User: The target is a DUF1330 domain-containing protein from Hyphomicrobiales, possibly just one domain of it. The site is a helical surface that mixes charged and aromatic side chains, and the binder is a nanobody.

Target: MTKYLIEILLPAPDSDAHSRFDAVRSELTDKFGGATLYINAPAEGLWSEGGAIEKDRIIVVEVMADDLDREWWTSYRKALEIRFEQNEIVVRSTAIDRL

Starting nanobody: EVQLLESGGGLVQPGGSLRLSCAASGFSLSLYIMSWVRQAPGKGPEWVSGINGILGSTYYADSVQGRFTISRDNSKNTLYLQMNSLRAEDTAVYYCARHRGLDPEKIGDLSAIDSRGQGTLVTVSS

Here is the predicted structure of the unmutated complex.
């Protein structure tokens, strides 16, 4: 059955930003039943314009969903841009087969 | 199934207060923009107040600013509107509404609403 893996690339600031990441985990767990956060380093530029992630580390949030609600995800991305004070946050999806 | 059930309306004197409640089921109100919309007899719908479930920010129409307070209790999945200093022009059916998404630029846009309840009547009369 076709599923979707959604990945959100968030900046990992130096400090105690745990409440913002805990909120993301809680929101996505509430909507989708689970979310996984992990840190990838080093972070390469994810785009060539002034919206590049400026940190050495990125937190990747992974969500598996049965459907891809594009309007909800687009507006959630915009809300995250405000919460994390970013010009652009990457949200991407991949169609997968879950065995 | 998305359901929104308003309560708390009634007859109140000018200057009085009421608290409206909206019980949501079938979705988590913390994941959406939620609004109160009112419709006075013989008039079109008017957006009153909204809250962004993700950002927590609250918004008010000029006509109610400083008198009404939108709030929520996520553990009860319930939205509230505290209405103080009520005036005759506040008489209307009040609807709880869910927006399709979380776009803060659309919070006052009635066309962004995808679900609403049956409403609760507020009558402000001496």
């Amino acid at each position: 059955m076709t599923k979707y893996l959604i990945e959100i690339l968030l900046p990992a600031p130096d400090s105690d930003a745990h409440s913002r990441f805990d909120a993301v985990r809680s929101e996505l767990t509430d909507k989708f039943g689970g979310a996984t956060l992990y840190i990838n380093a080093p972070a390469e530029g994810l785009w060539s314009e002034g919206g590049a992630i400026e940190k050495d580390r990125i937190i990747v949030v992974e969500v598996m969903a049965d459907d891809l609600d594009r309007e909800w995800w687009t507006s959630y991305r915009k809300a995250l841009e405000i919460r994390f004070e970013q010009n652009e946050i990457v949200v991407r999806s991949t169609a997968i087969d879950r065995l | 199934e998305v359901q929104l059930l308003e309560s708390g309306g009634g007859l109140v004197q000018p200057g009085g207060s009421l608290r409206l409640s909206c019980a949501a089921s079938g979705f988590s109100l913390s994941l959406y923009i939620m609004s109160w919309v009112r419709q006075a007899p013989g008039k079109g719908p008017e957006w009153v107040s909204g809250i962004n479930g993700i950002l927590g920010s609250t918004y008010y129409a000029d006509s109610v600013q400083g008198r009404f307070t939108i709030s929520r209790d996520n553990s009860k999945n319930t939205l509230y509107l505290q209405m103080n200093s009520l005036r005759a022009e506040d008489t209307a059916v009040y609807y709880c509404a869910r927006h399709r998404g979380l776009d803060p630029e659309k919070i006052g846009d009635l066309s962004a609403i995808d679900s609403r309840g049956q409403g609760t009547l507020v009558t402000v009369s001496s």

How do they meet?

Advisor: All structures and binding effects here are computed, not measured. Numbering is sequential along each chain, without an antibody scheme.

In CDR1, Leu31 lies against target Glu27 and Lys31, and Tyr32 meets target Lys31 and Trp72. In CDR2, Ile54 and Leu55 gather around target Ala79. In CDR3, Leu102 rests on target Trp72, Ser75 and Tyr76, while Arg100 and Asp103 form salt bridges with target Glu71 and Lys78, respectively.

User: Each step is compared with the parent, the best design so far. What does S30R do?

Advisor: Binder Ser30 only grazes target Asp30. With arginine, predicted affinity increases greatly, and this variant becomes the parent. Arg30 forms a salt bridge with target Asp30, lies along Glu27 and hydrogen-bonds to the side chain and backbone of Ser26. Its length and positive charge probably suit this acidic patch.

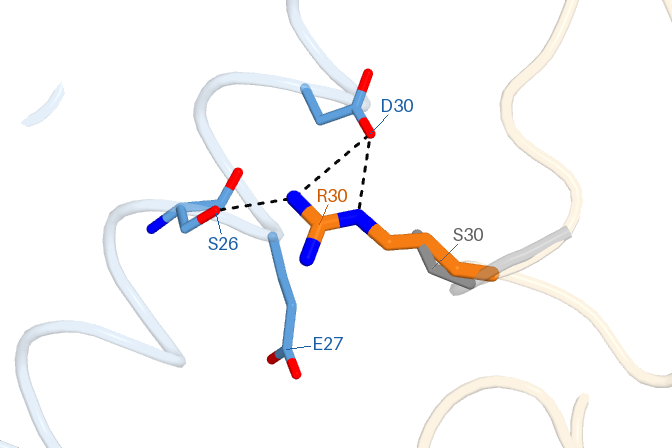
S30R beside target Ser26, Glu27 and Asp30, with the old side chain gray, the new one orange and target residues blue. Only one of the repeated predictions is pictured each time, with dashes for its possible hydrogen bonds; the discussion ignores those that don't recur across predictions.

User: What about Y32V?

Advisor: Binder Tyr32 hydrogen-bonds to target Lys31 and leans on Trp72. The predicted effect is strongly negative. No reliable complex emerges, plausibly because valine has neither the ring nor the hydroxyl for those contacts.

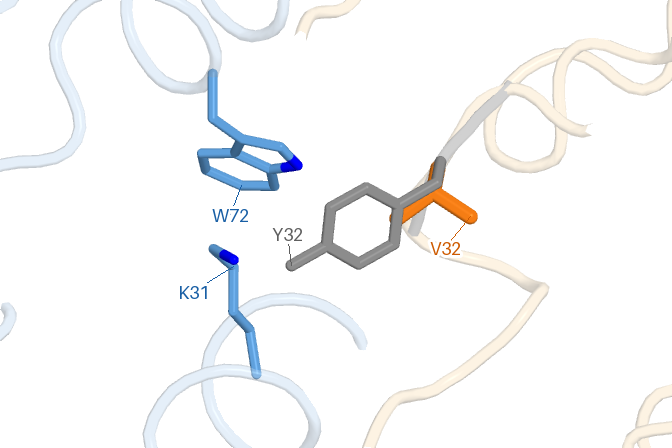
Y32V laid onto the parent's pose, near target Lys31 and Trp72.

User: And R30L?

Advisor: This replaces the arginine that engages target Ser26, Glu27 and Asp30. It is strongly disfavored by the calculation, and the binder's placement becomes uncertain. Leucine offers bulk without charge or hydrogen bonds, so nonpolar contact alone seems insufficient here.

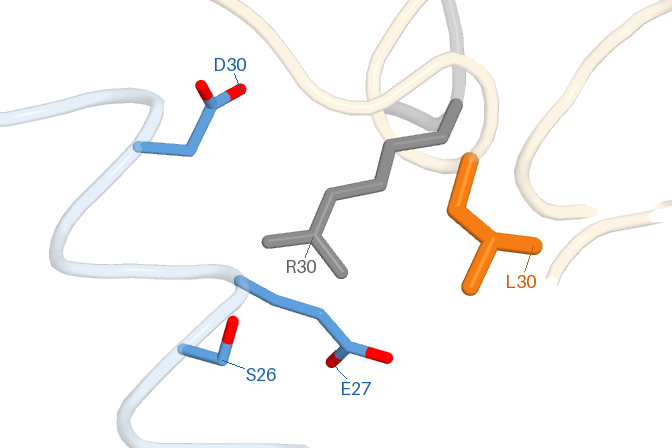
R30L with target Ser26, Glu27 and Asp30.

User: How does Y32G fare?

Advisor: Glycine removes the side chain that reaches target Lys31 and Trp72. Predicted affinity decreases sharply. There is no dependable pose to inspect, but lost contacts and a more flexible loop could both contribute.

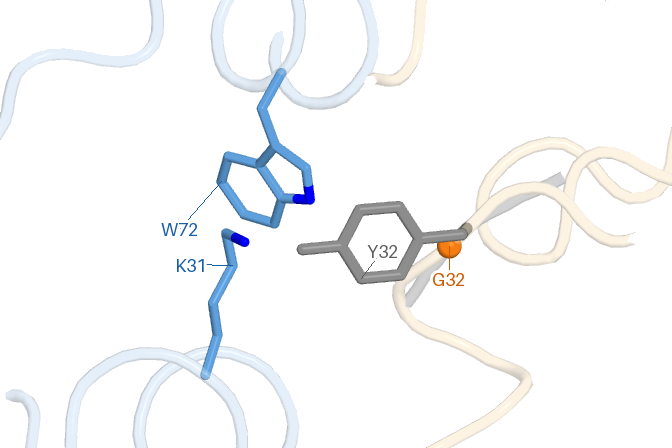
Y32G beside target Lys31 and Trp72.

User: What happens with R100W, in CDR3?

Advisor: Binder Arg100 lies against target Glu71 and pairs with its charge. Tryptophan is computed to be highly unfavorable, leaving no convincing binding mode. A neutral ring cannot keep the salt bridge and may also fit poorly.

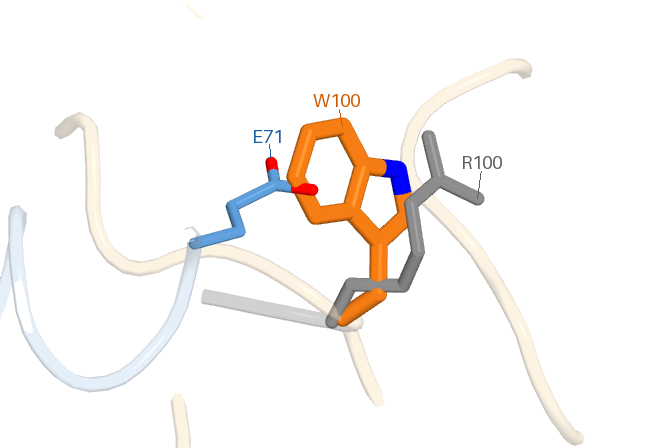
R100W laid onto the parent's pose, near target Glu71.

User: Suppose R30S, R100K and G101N come together.

Advisor: Binder Arg30 holds the patch around target Asp30, Arg100 pairs with target Glu71, and Gly101 brushes target Glu71 and Ser75. The combination is expected to reduce affinity greatly, and its pose is unresolved. Losing Arg30 may be explanation enough, so whether lysine can replace Arg100 stays open.

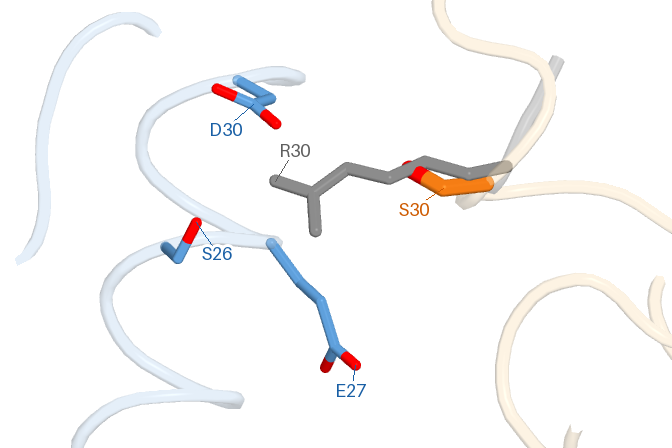
R30S with target Ser26, Glu27 and Asp30.

User: What does S28R do?

Advisor: In the parent, binder Ser28 hydrogen-bonds to target Asp30. The predicted effect is negative. Arg28 touches that aspartate but forms no hydrogen bond or salt bridge, while binder Arg30 gains contact with target Ser26. An opposite charge apparently needs suitable geometry to be useful.

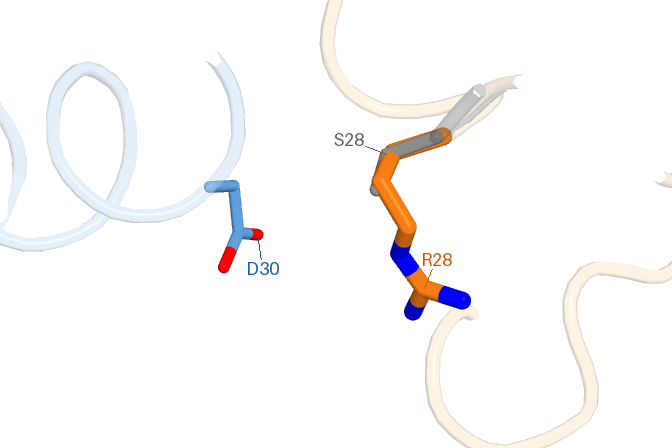
S28R beside target Asp30.

User: And S28R with R30S and R100Y?

Advisor: Binder Ser28 and Arg30 both bond to target Asp30, and Arg100 to target Glu71. This set is heavily disfavored by the calculation, with no trustworthy pose. Removing both salt bridges is a likely cause, though the changes cannot be weighed separately.

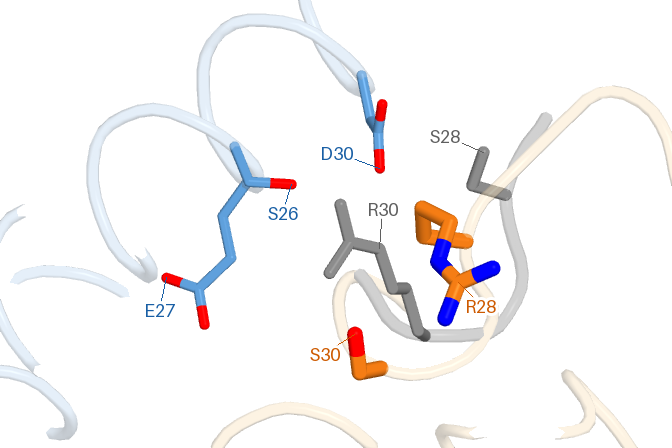
R30S and S28R near target Ser26, Glu27 and Asp30.

User: What about Y32F?

Advisor: Phenylalanine keeps the ring that meets target Trp72 and drops the hydroxyl that bonds to target Lys31. Predicted affinity decreases steeply. Phe32 now only skims Trp72, and binder Arg30 and Leu31 lose contact with target Glu27 and Asp30, respectively. The hydroxyl may therefore help seat much of CDR1.

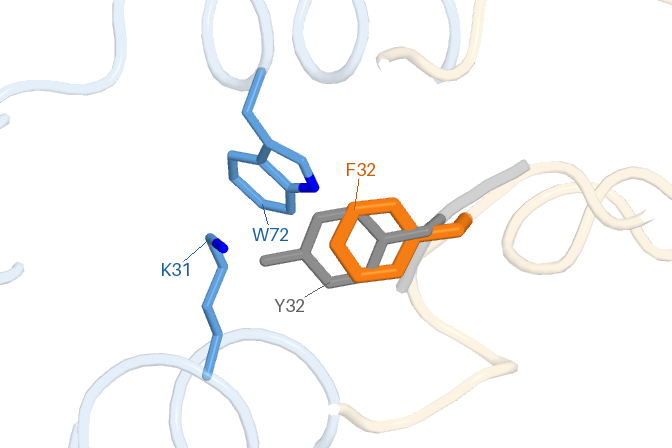
Y32F with target Lys31 and Trp72.

User: How do R30Y, Y32E and G101L do together?

Advisor: Binder Arg30 engages the target's Asp30 patch, Tyr32 its Lys31 and Trp72, and Gly101 sits lightly by its Glu71 and Ser75. The result is computed to be very unfavorable. No clear arrangement emerges, probably because two CDR1 anchors go at once.

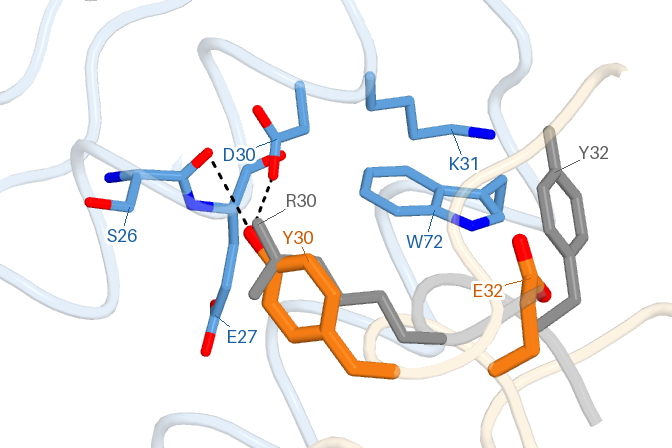
R30Y and Y32E near target Ser26, Glu27, Asp30, Lys31 and Trp72.

User: And R30Y with L31M and I54H?

Advisor: Next to Arg30, binder Leu31 contacts target Glu27, Asp30 and Lys31, while Ile54 fits against target Glu27, Tyr76 and Ala79. The predicted effect is strongly negative, and the pose is uncertain. Disturbed nonpolar packing may add to the loss of Arg30's salt bridge.

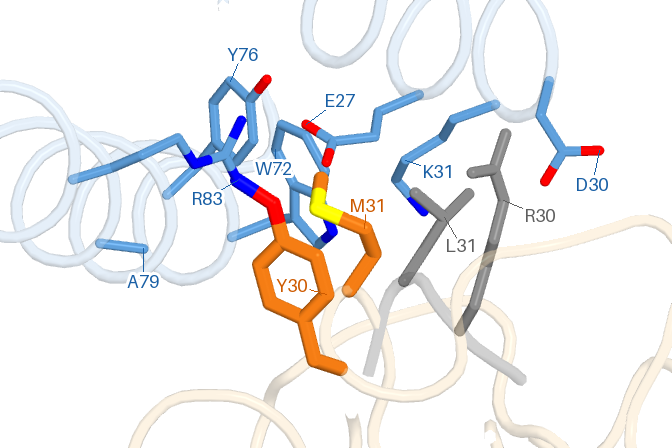
L31M and R30Y amid target residues including Glu27, Asp30, Lys31 and Trp72.

User: What does D103E do?

Advisor: In the parent, binder Asp103 has only glancing contact with target Ser75 and Lys78. Glutamate is expected to reduce affinity substantially. It gains a salt bridge with Lys78, but binder Leu102 loses contact with target Trp72. The new charge pair may come at the cost of more valuable hydrophobic packing.

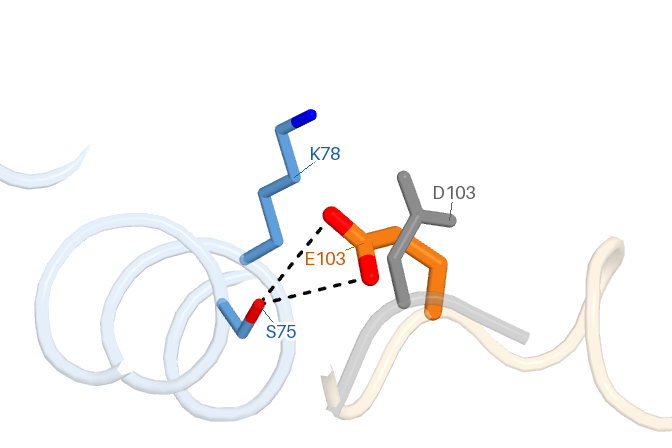
D103E beside target Ser75 and Lys78.

User: What of S28N, Y32F and S57K?

Advisor: Binder Ser28 bonds to target Asp30 and Tyr32 to target Lys31, while Ser57 has no lasting contact. Predicted affinity decreases greatly, without a reliable pose. Y32F is very unfavorable alone and could account for this.

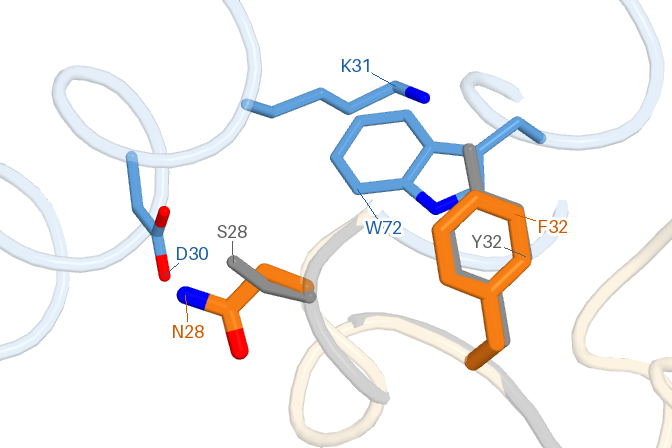
Y32F and S28N laid onto the parent's pose, near target Asp30, Lys31 and Trp72.

User: How about L31Y, I54N and L102I?

Advisor: Binder Leu31 and Ile54 share target Glu27, and Leu102 covers target Trp72, Ser75 and Tyr76. The trio is strongly disfavored by the calculation and yields no credible complex. Added bulk, new polarity and shifted branching could each spoil the fit.

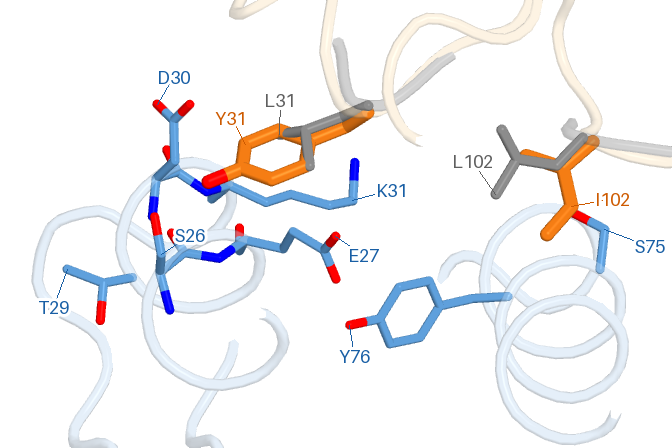
L31Y and L102I laid onto the parent's pose, near target residues including Glu27, Lys31, Ser75 and Tyr76.

User: And R30H, Y32M and R100I?

Advisor: The old side chains make polar links to target Asp30, Lys31 and Glu71, respectively. Replacing them is computed to be highly unfavorable. The binder has no well-defined placement, presumably because the replacements reproduce those links poorly.

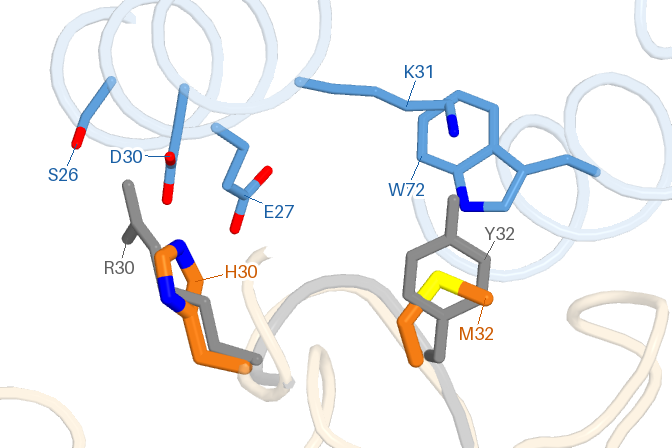
R30H and Y32M laid onto the parent's pose, near target Ser26, Glu27, Asp30, Lys31 and Trp72.

User: What happens with R30S, T58I and G101T?

Advisor: Binder Arg30 bonds to target Ser26 and Asp30, Thr58 makes no stable contact, and Gly101 grazes target Glu71 and Ser75. The predicted effect is negative. Ser30 hardly reaches Asp30, Ile58 stays uninvolved, and Thr101 settles against Glu71. The drop is milder than losing Arg30 would suggest, so the other changes may partly compensate.

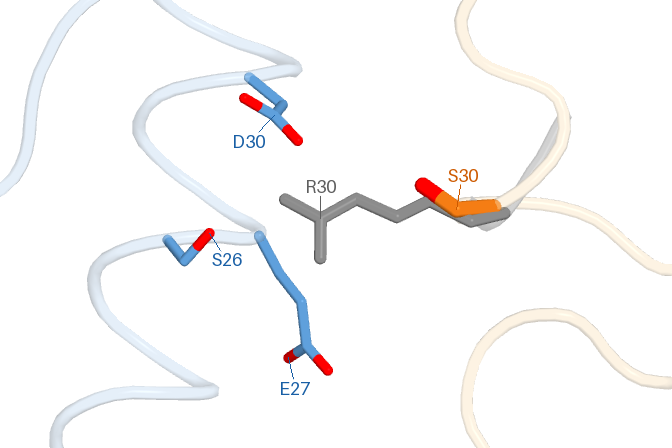
R30S beside target Ser26, Glu27 and Asp30.

User: What about S28K, R30L and K106H?

Advisor: Binder Ser28 and Arg30 share target Asp30, and Lys106 just brushes target Glu71. This step is expected to reduce affinity sharply. As with R30L alone, no dependable pose appears, which points to the missing arginine as a likely cause.

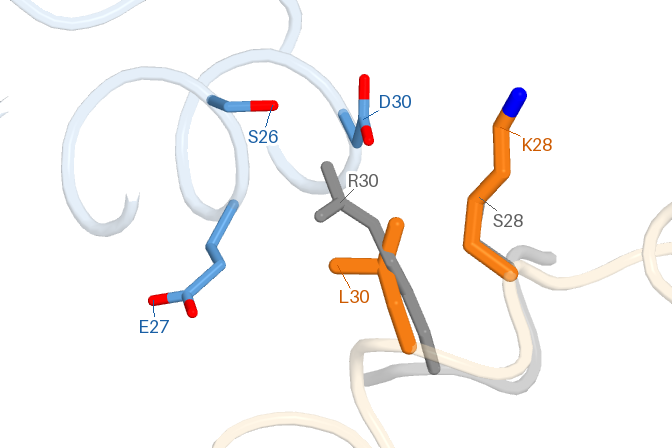
R30L and S28K with target Ser26, Glu27 and Asp30.

User: And N52H, G101T and K106L?

Advisor: Binder Asn52 has no persistent contact, while Gly101 and Lys106 lightly touch target Glu71. Predicted affinity increases, and all three changes pass into the new parent. Thr101 rests against Glu71, His52 skims target Ala79, and Leu106 has no regular partner. Threonine may fill space that glycine leaves empty, but no variant isolates its contribution.

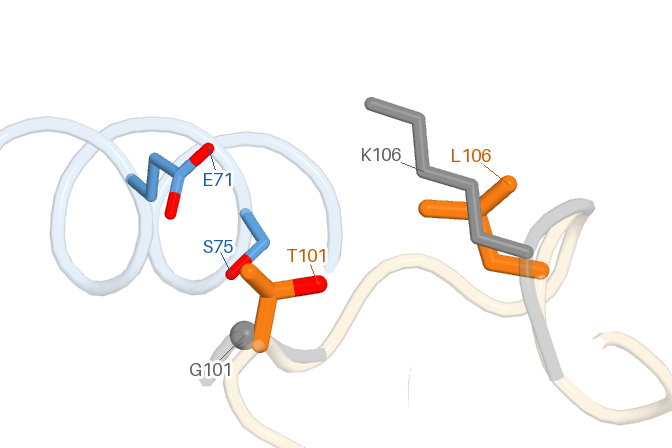
G101T and K106L near target Glu71 and Ser75.

User: How do R30Y, L55I and T101S fare?

Advisor: Binder Arg30 bonds to target Ser26 and Asp30, Leu55 covers target Ala79 and Ile82, and Thr101 meets target Glu71. The set is disfavored by the calculation. Tyr30 hydrogen-bonds to Asp30 and the Ser26 backbone, Ile55 reaches only Ala79, and both Ser101 and binder Arg100 lie against Glu71. Losing the Asp30 salt bridge and the Ile82 contact may explain the decline.

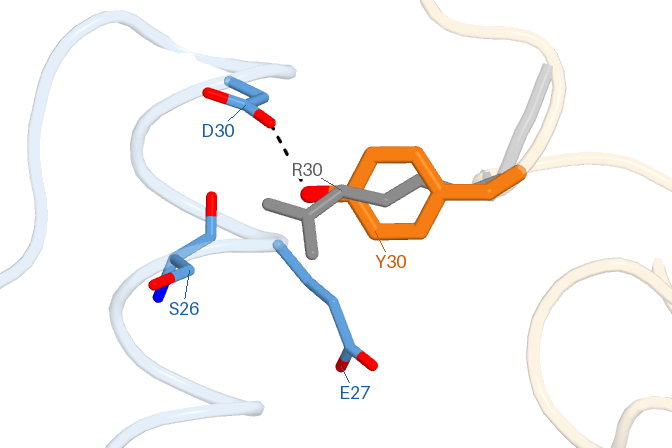
R30Y beside target Ser26, Glu27 and Asp30.

User: Which design comes out best?

Advisor: The one carrying S30R, N52H, G101T and K106L. It is strongly favored over the start by the calculation, with moderate confidence in its modelled interface.

Its sequence: EVQLLESGGGLVQPGGSLRLSCAASGFSLRLYIMSWVRQAPGKGPEWVSGIHGILGSTYYADSVQGRFTISRDNSKNTLYLQMNSLRAEDTAVYYCARHRTLDPELIGDLSAIDSRGQGTLVTVSS

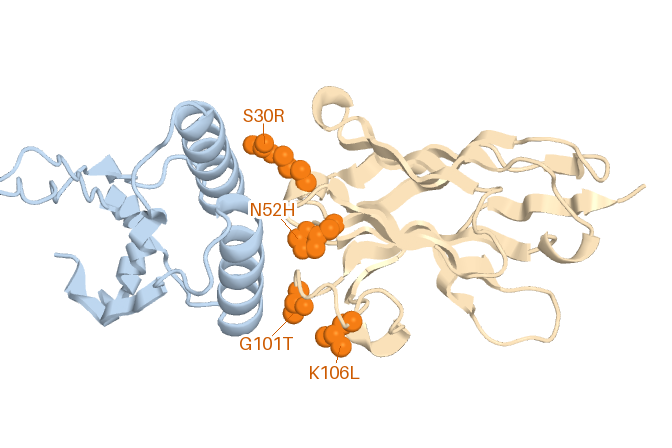
The whole final complex, with the target pale blue, the binder pale orange and side chains that differ from the start as orange spheres.

User: So what does this target want from a binder?

Advisor: In CDR1, the predictions favor arginine at position 30, long and positive enough to engage target Ser26, Glu27 and Asp30. They favor tyrosine at 32, with a ring for target Trp72 and a hydroxyl for target Lys31. At 28, a small hydrogen-bonding serine does better than arginine.

In CDR3, they favor keeping Arg100 opposite target Glu71. Thr101 meets the same glutamate, though its predicted benefit appears only together with binder His52 and Leu106. Binder Leu31, Ile54, Leu55 and Leu102 supply aliphatic packing, the latter three across target Trp72, Tyr76, Ala79 and Ile82. These four vary only in combinations, so their individual needs are less certain.

The predictions argue against removing the charge at binder position 30 or 100, trimming Tyr32 even by its hydroxyl, and lengthening Asp103 to glutamate, which gains a salt bridge but gives up packing on target Trp72.